# Designing a minibinder against a DUF1579 protein

The target is a DUF1579 domain-containing protein from Acidobacteriota.

Target sequence: MRTRMVVSLLAVLTCVGGPLNSATQPATPNPIDQLAWMMGGKWTAEGDKGPDGKPFYVESRFSWADNHQGLKFTTWFLTDGKLVPVYSGMYAWHPAKKKFTFLYTDDRGALTEGGAVWNGNHLEQEFQIVGVDGVAHTFRSTIVRTGEDDYDWNVQHQDKSGAWVVMFGLKYNRKPV

Starting binder: MNEREKEKLKELLKEIKYREGFYKGFYGVAISENEGNVIYIVRGSDVFIFKLKEPYPIEEAREIVKLLKLFL

Computed backbone of the complex, before any changes:
């Protein structure tokens, strides 16, 4: 009788027009899917050509964590004709803060931690880099999606007046792997 | 930065028309008459360049180099 009442209650809740919108509505969007556009191919960027004609070259690739609750990334710099892994990290959704959080390490042992907000076609980021000396430095950056296969990354620091100004940036485009 | 990398950077900076900047390790900032402040990065035997969007006073450029080391 109690088992039948529990089953009957669950059946009533799922079959009769009570919270039917829970059964017929699209699944609640996973916030990490706001970053799904970064998946696929490799993202490449070049700096200006130096006096020897060589540009700075960067590749980034994104992959889902196995549980689809994180967006992993690795960034390589071209050094002496070889791609060297420099950054490795992940984005995740912070359910309490209602924003993304991310962490990555670099090839020198620095740790970066920060938060990010997706708004329209902008990923607006604020983060700290902590070097091996233990000193923290705060930055902002923007990732602006400018096309299906294009985004701009700009990094800001605070100047002496306290204003946030762009320090440098890279223009990325998607290439096949 | 080893002595070969340092010497390579010095030679490259002589060939661009710039006012004297400053150098630290394998990073440096110079002011070009034509291109504004530029940052040179030595990785291995390669020399790369980033042009700053706006020229900085040399005092601020030194601070920028310290920060850029965290990225590049």
């Amino acid at each position: 009788m109690r088992t039948r009442m529990v089953v009957s209650l669950l059946a009533v809740l799922t079959c009769v027009g009570g919270p039917l919108n829970s059964a017929t509505q699209p699944a609640t969007p996973n916030p990490i899917d706001q970053l799904a556009w970064m998946m696929g191919g490799k993202w490449t960027a070049e700096g200006d050509k130096g006096p020897d004609g060589k540009p700075f070259y960067v590749e980034s690739r994104f992959s889902w964590a196995d549980n689809h609750q994180g967006l992993k990334f690795t960034t390589w710099f071209l050094t002496d004709g070889k791609l060297v892994p420099v950054y490795s990290g992940m984005y995740a959704w912070h359910p309490a803060k209602k924003k993304f959080t991310f962490l990555y390490t670099d090839d020198r042992g620095a740790l970066t931690e920060g938060g990010a907000v997706w708004n329209g076609n902008h990923l607006e980021q604020e983060f700290q880099i902590v070097g091996v000396d233990g000193v923290a430095h705060t930055f902002r950056s923007t990732i602006v999606r400018t096309g299906e296969d294009d985004y701009d990354w700009n990094v800001q620091h605070q100047d002496k007046s306290g204003a946030w100004v762009v320090m440098f940036g890279l223009k990325y485009n998607r290439k096949p792997v | 930065m080893n002595e070969r990398e340092k010497e390579k950077l010095k030679e490259l900076l002589k060939e661009i028309k710039y006012r004297e900047g400053f150098y630290k390790g394998f990073y440096g900032v110079a002011i070009s008459e034509n291109e504004g402040n530029v940052i040179y990065i030595v990785r291995g035997s390669d020399v790369f360049i980033f042009k700053l969007k706006e020229p900085y006073p040399i005092e601020e450029a030194r601070e920028i180099v310290k920060l850029l080391k965290l990225f590049l």

All structures and binding outcomes here are computed, and none has been checked by experiment.

## 1. S45T, F48Y, F50W and L68A

Q: How does the starting binder respond to S45T, F48Y, F50W and L68A?

A: It is predicted to bind far worse. Originally, binder Ser45 hydrogen-bonds to target Asp80, the strand residues Phe48 and Phe50 both rest on target Phe56, and helical Leu68 meets target Met167 and Phe168. The variant has no reliable docked position. Larger rings may crowd the interface while alanine leaves a gap, but these effects cannot be separated.

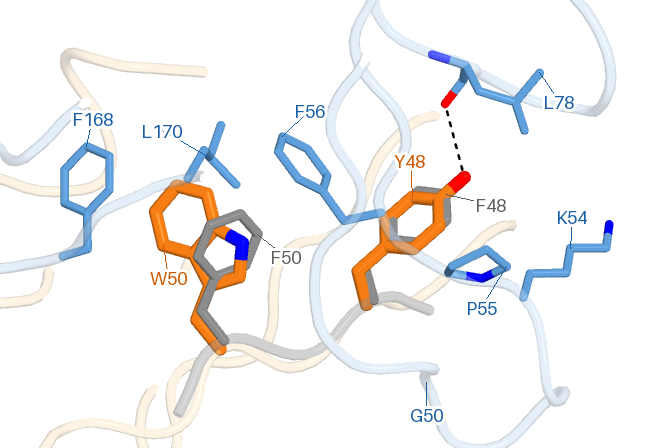
F48Y and F50W near target Pro55, Phe56 and Phe168, with old side chains gray, new ones orange and target residues blue. Dashes in these pictures mark polar contacts in a single prediction; the description keeps to bonds found in a majority of the models.

## 2. G44D and A61L

Q: What follows from G44D in a loop and A61L in the second helix?

A: Predicted binding is about the same. Binder Gly44 only grazes target Thr79 and Asp80, and neither new side chain finds a lasting partner. Binder Arg43 loses its contacts with target Phe77 and Thr79, suggesting these are dispensable. The starting binder remains the working design.

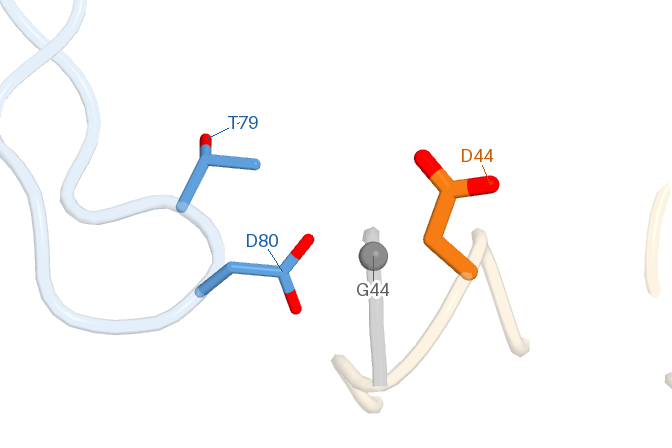
G44D beside target Thr79 and Asp80.

## 3. F48L, L67W, F71V and L72E

Q: How do F48L, L67W, F71V and L72E fare together?

A: The variant underperforms badly in silico. In the working design, binder Phe71 sits among hydrophobic target residues including Phe127, Phe139 and Trp153, while Leu67 lies against target His137 and Met167. Valine may underfill the first site and tryptophan overfill the second. Binder Phe48 and Leu72, both on target Phe56, change too, and no dependable complex emerges.

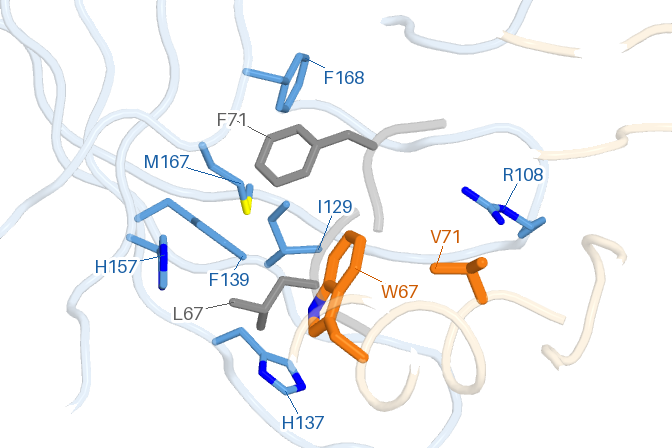
F71V and L67W, overlaid on the earlier pose, near target Ile129, Phe139 and Met167.

## 4. F71Y and L72Q

Q: What do F71Y and L72Q do at the binder's C-terminus?

A: They are predicted to impair binding severely. Tyrosine keeps the ring of binder Phe71 but brings a hydroxyl to a largely nonpolar pocket. Glutamine puts an amide where binder Leu72 covers target Phe56. Either could be costly to bury, though the variant's placement is too uncertain to tell.

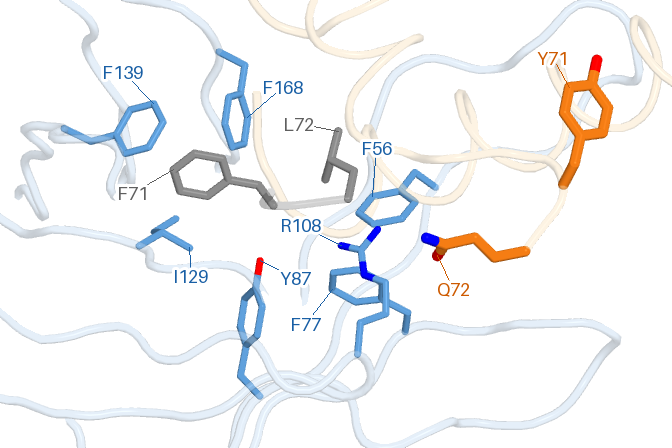
F71Y and L72Q, overlaid on the earlier pose, near target Phe56, Tyr87 and Phe139.

## 5. K8N and L72Y

Q: Where does the pairing of K8N and L72Y rank?

A: It ranks lower than the working design. Binder Lys8, in the first helix, only brushes target Asp52, but asparagine removes a potentially attractive charge. Tyrosine may be too bulky for Leu72's place against target Phe56. Without a trustworthy model of the complex, both explanations remain tentative.

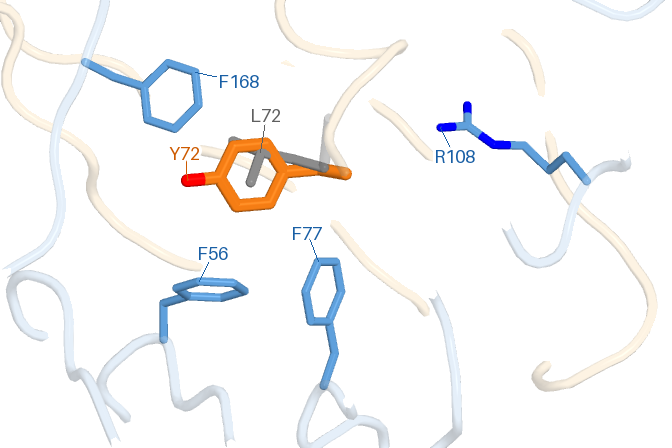
L72Y near target Phe56, Phe77 and Phe168.

## 6. R43Y and L72Y

Q: What if L72Y comes with R43Y instead?

A: This variant is predicted to bind far more weakly than the working design. Binder Arg43, on a strand, forms a salt bridge with target Asp107, which tyrosine cannot reproduce. No convincing pose is found. Both L72Y variants lose ground, casting suspicion on that replacement without isolating it.

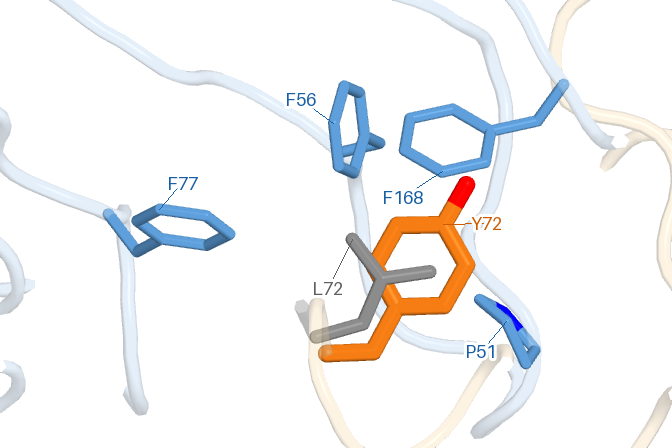
L72Y near target Pro51, Phe56 and Phe77.

## 7. Y40F, Y56F, E60L and L67M

Q: What is the effect of Y40F, Y56F, E60L and L67M?

A: The binder ranks far lower and cannot be placed reliably. Its Tyr40 originally rests on target Pro51, and its Leu67 on target His137, Phe139, His157 and Met167. Flexible methionine may fit that patch less snugly. Binder Tyr56 and Glu60 make only glancing contacts, and the old contacts do not readily explain so large a drop.

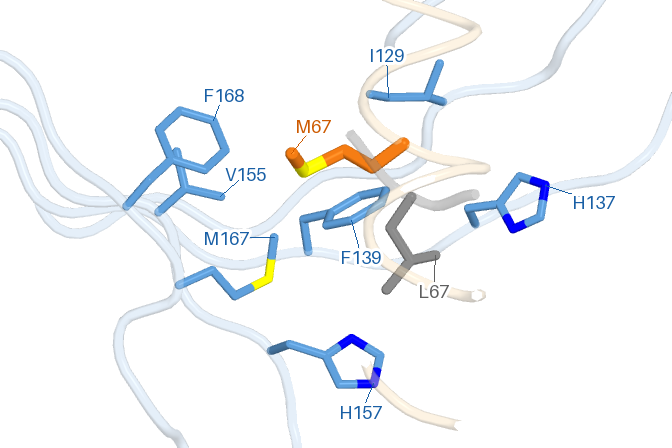
L67M near target His137, Phe139, His157 and Met167.

## 8. F48Y and L70D

Q: How does the binder take F48Y with L70D?

A: It is predicted to bind worse. Binder Leu70, late in the second helix, lies on target Ile129, His137 and Phe139, where a charged aspartate would probably be poorly solvated. F48Y adds a hydroxyl near target Pro55 and Phe56. The pose is uncertain, and either replacement could contribute.

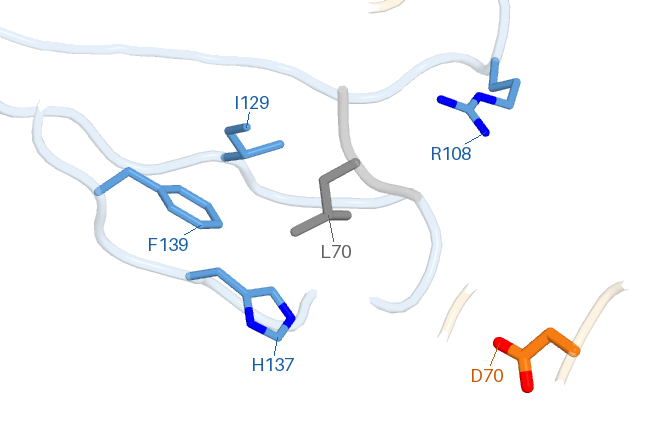
L70D, overlaid on the earlier pose, near target Ile129, His137 and Phe139.

## 9. K51H and E60Y

Q: What happens with K51H on a strand and E60Y in the second helix?

A: The pair underperforms in silico, leaving no well-defined complex. Binder Lys51 only skims target Asp48, as binder Glu60 does target Lys160. Each pairing joins opposite charges, so the replacements may remove useful attraction despite the scant direct contact.

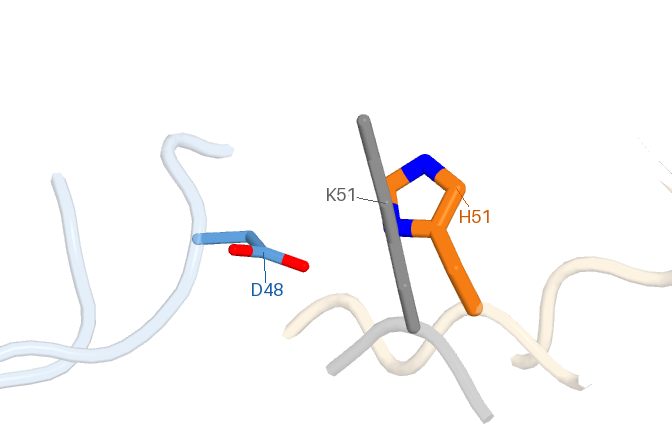
K51H beside target Asp48.

## 10. I64H and L70I

Q: How does the second helix respond to I64H and L70I?

A: The variant is predicted to bind much more weakly. Binder Ile64 nestles against target His157 and Met167, and histidine is more polar and differently shaped. L70I stays hydrophobic but moves a branch toward the backbone, possibly spoiling the fit against target Ile129 and Phe139. No reliable pose is available to test either idea.

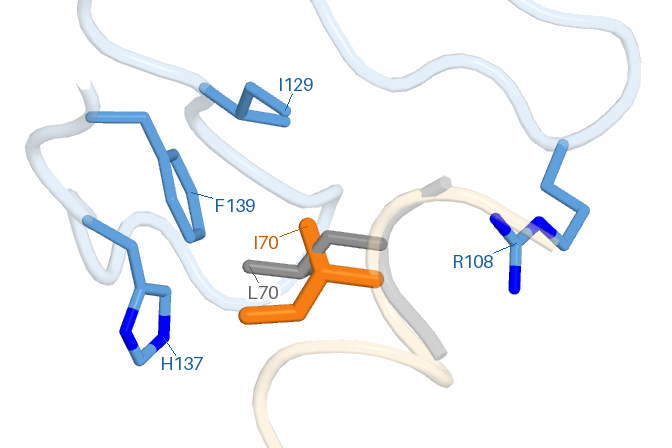
L70I near target Ile129, His137 and Phe139.

## 11. E15M and R43K

Q: What comes of E15M in the first helix with R43K on a strand?

A: They are predicted to improve binding. Binder Glu15 has no stable partner, whereas Met15 lies against target Pro51 and Asp52. This plausibly adds packing and removes repulsion from an acidic loop. Lys43 keeps a positive charge but trades arginine's contacts for a faint touch on target Asp107. Elsewhere, binder Lys8 gains a salt bridge to target Asp52, and binder Phe48 reaches target Phe77. Credit cannot be divided, and both replacements enter the working design.

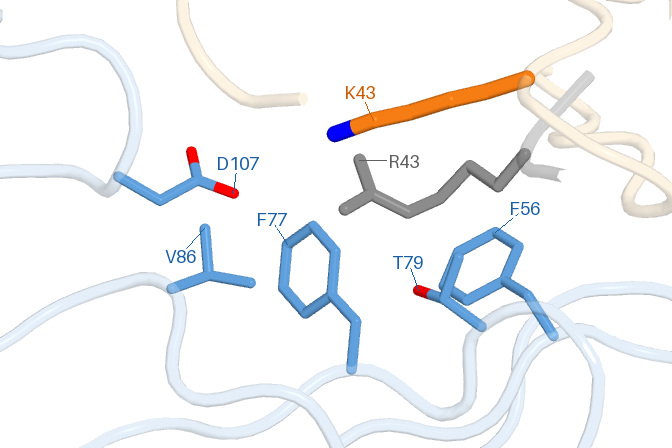
R43K near target Phe77, Thr79 and Asp107.

## 12. K8D, K51F, L68A and F71M

Q: How do K8D, K51F, L68A and F71M compare with the updated working design?

A: They rank far lower, with no credible docking. K8D turns the salt bridge with target Asp52 into likely repulsion, and K51F removes a positive charge beside target Asp48. L68A and F71M give up hydrophobic bulk and an aromatic ring near target Met167 and Phe168. Any of these could matter.

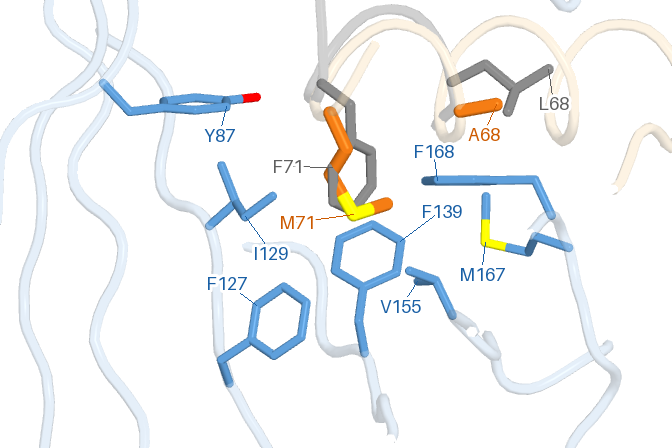
F71M and L68A near target Phe139, Met167 and Phe168.

## 13. G21A and D46N

Q: What do the strand replacements G21A and D46N bring?

A: The variant is predicted to bind more tightly. Binder Asp46 hydrogen-bonds to the backbone of target Asp80 but sits near that residue's negative charge. Neutral Asn46 instead hydrogen-bonds to target Thr79 and the Leu78 backbone, and leans on target Phe56. Relieved repulsion is a plausible cause. Binder position 21 has no lasting target contact either way, though alanine might steady the strand. Both replacements are carried forward.

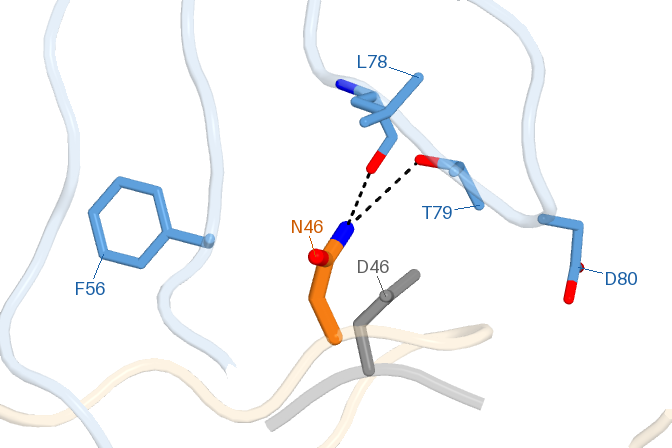
D46N near target Phe56, Leu78, Thr79 and Asp80.

## 14. L67Y, L68W, L70S and F71I

Q: What results from L67Y, L68W, L70S and F71I in the second helix?

A: The binder underperforms by a wide margin in silico. Its Ile71 keeps the backbone hydrogen bond to target Tyr87 but no longer reaches target Phe127, Trp153, Met167 or Phe168. Ser70 loses target His137 and Phe139, and Tyr67 loses target His157 and Met167. Trp68 gains a hydrogen bond to target His157, which apparently cannot offset the thinner hydrophobic packing.

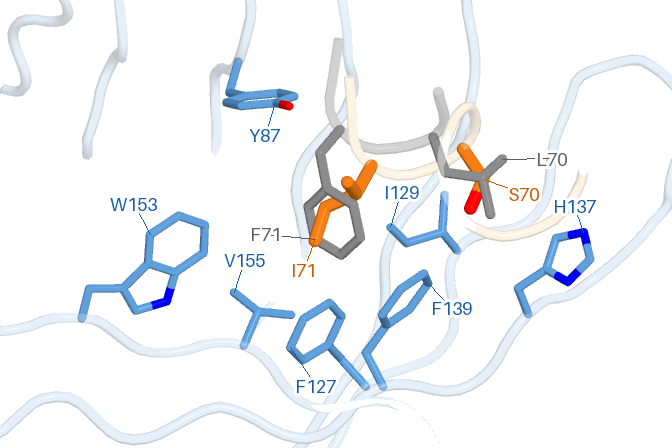
F71I and L70S near target Phe127, Ile129, Phe139 and Trp153.

## 15. R4K, I49V, V65A and K69A

Q: How does the binder fare with R4K, I49V, V65A and K69A?

A: It outperforms the working design in silico. Binder Val49 rests on target Asp48 as isoleucine does, and position 65 stays clear of the target. Lys4 loses arginine's salt bridge to target Asp80, and Ala69 loses a backbone hydrogen bond to target Arg108. Meanwhile, binder Phe26 and Tyr40 gain contacts with target Arg108 and Pro51, respectively. The contacts do not clearly explain the gain, although alanine may stabilize the second helix. All four replacements are kept.

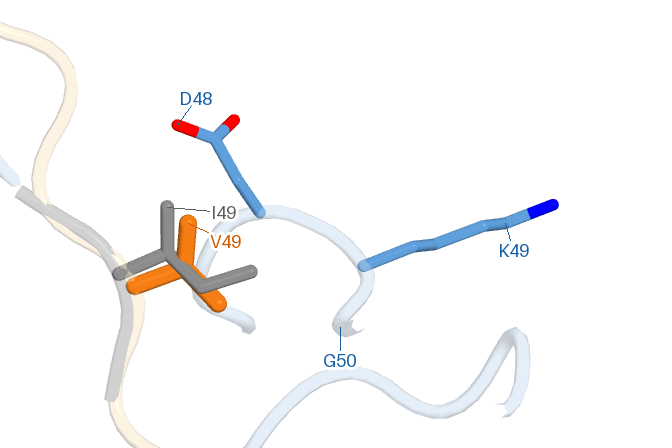
I49V beside target Asp48, Lys49 and Gly50.

## 16. K4L, L52V, Y56F and L68A

Q: What is the outcome of K4L, L52V, Y56F and L68A?

A: The variant is predicted to bind worse. Binder Leu68 covers target Met167 and Phe168, whereas Ala68 only grazes Met167, and binder Ile64 also slips off target His157. Binder positions 4, 52 and 56 have little or no contact to lose. L68A is the likeliest cause, since every variant carrying it ranks lower, but it is never tested alone.

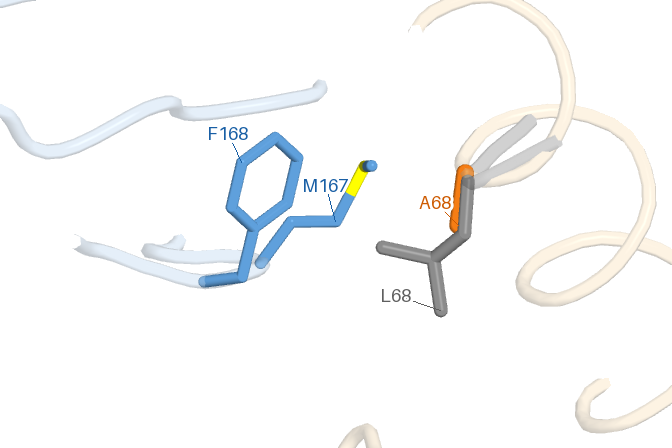
L68A beside target Met167 and Phe168.

## What this target wants

The best design is variant 15, which carries R4K, E15M, G21A, R43K, D46N, I49V, V65A and K69A. It ranks far higher than the start, with a confidently modelled interface.

Final binder: MNEKEKEKLKELLKMIKYREAFYKGFYGVAISENEGNVIYIVKGSNVFVFKLKEPYPIEEAREIAKLLALFL

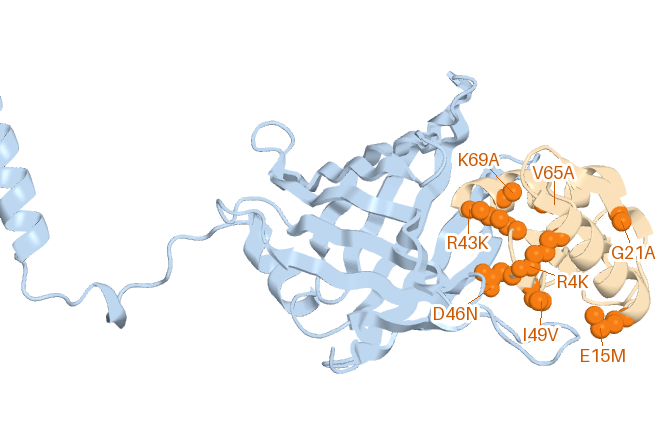
The final complex, with the target pale blue, the binder pale orange and side chains that differ from the start as orange spheres.

The predictions favor a hydrophobic face on the binder's second helix. Phe71 fills the target pocket around Phe127, Ile129, Phe139 and Trp153. Binder Ile64, Leu67, Leu68 and Leu70 cover the adjoining surface, and Leu72 meets target Phe77. On the neighboring strand, binder Phe48 and Phe50 supply rings for target Phe56, Phe77 and Phe168.

Around this core, the models favor packing against target Pro51 from binder Leu12, Met15, Ile16 and Tyr40. They also favor neutral hydrogen bonders, binder Ser45 and Asn46, along target Leu78 to Asp80, and a positive side chain at binder position 43 facing target Asp107.

The predictions argue against negative charge near target Asp52 and Asp80, and against shrinking, enlarging or adding polarity to the binder's hydrophobic anchors. Because every variant combines replacements, these preferences remain inferences for any single position.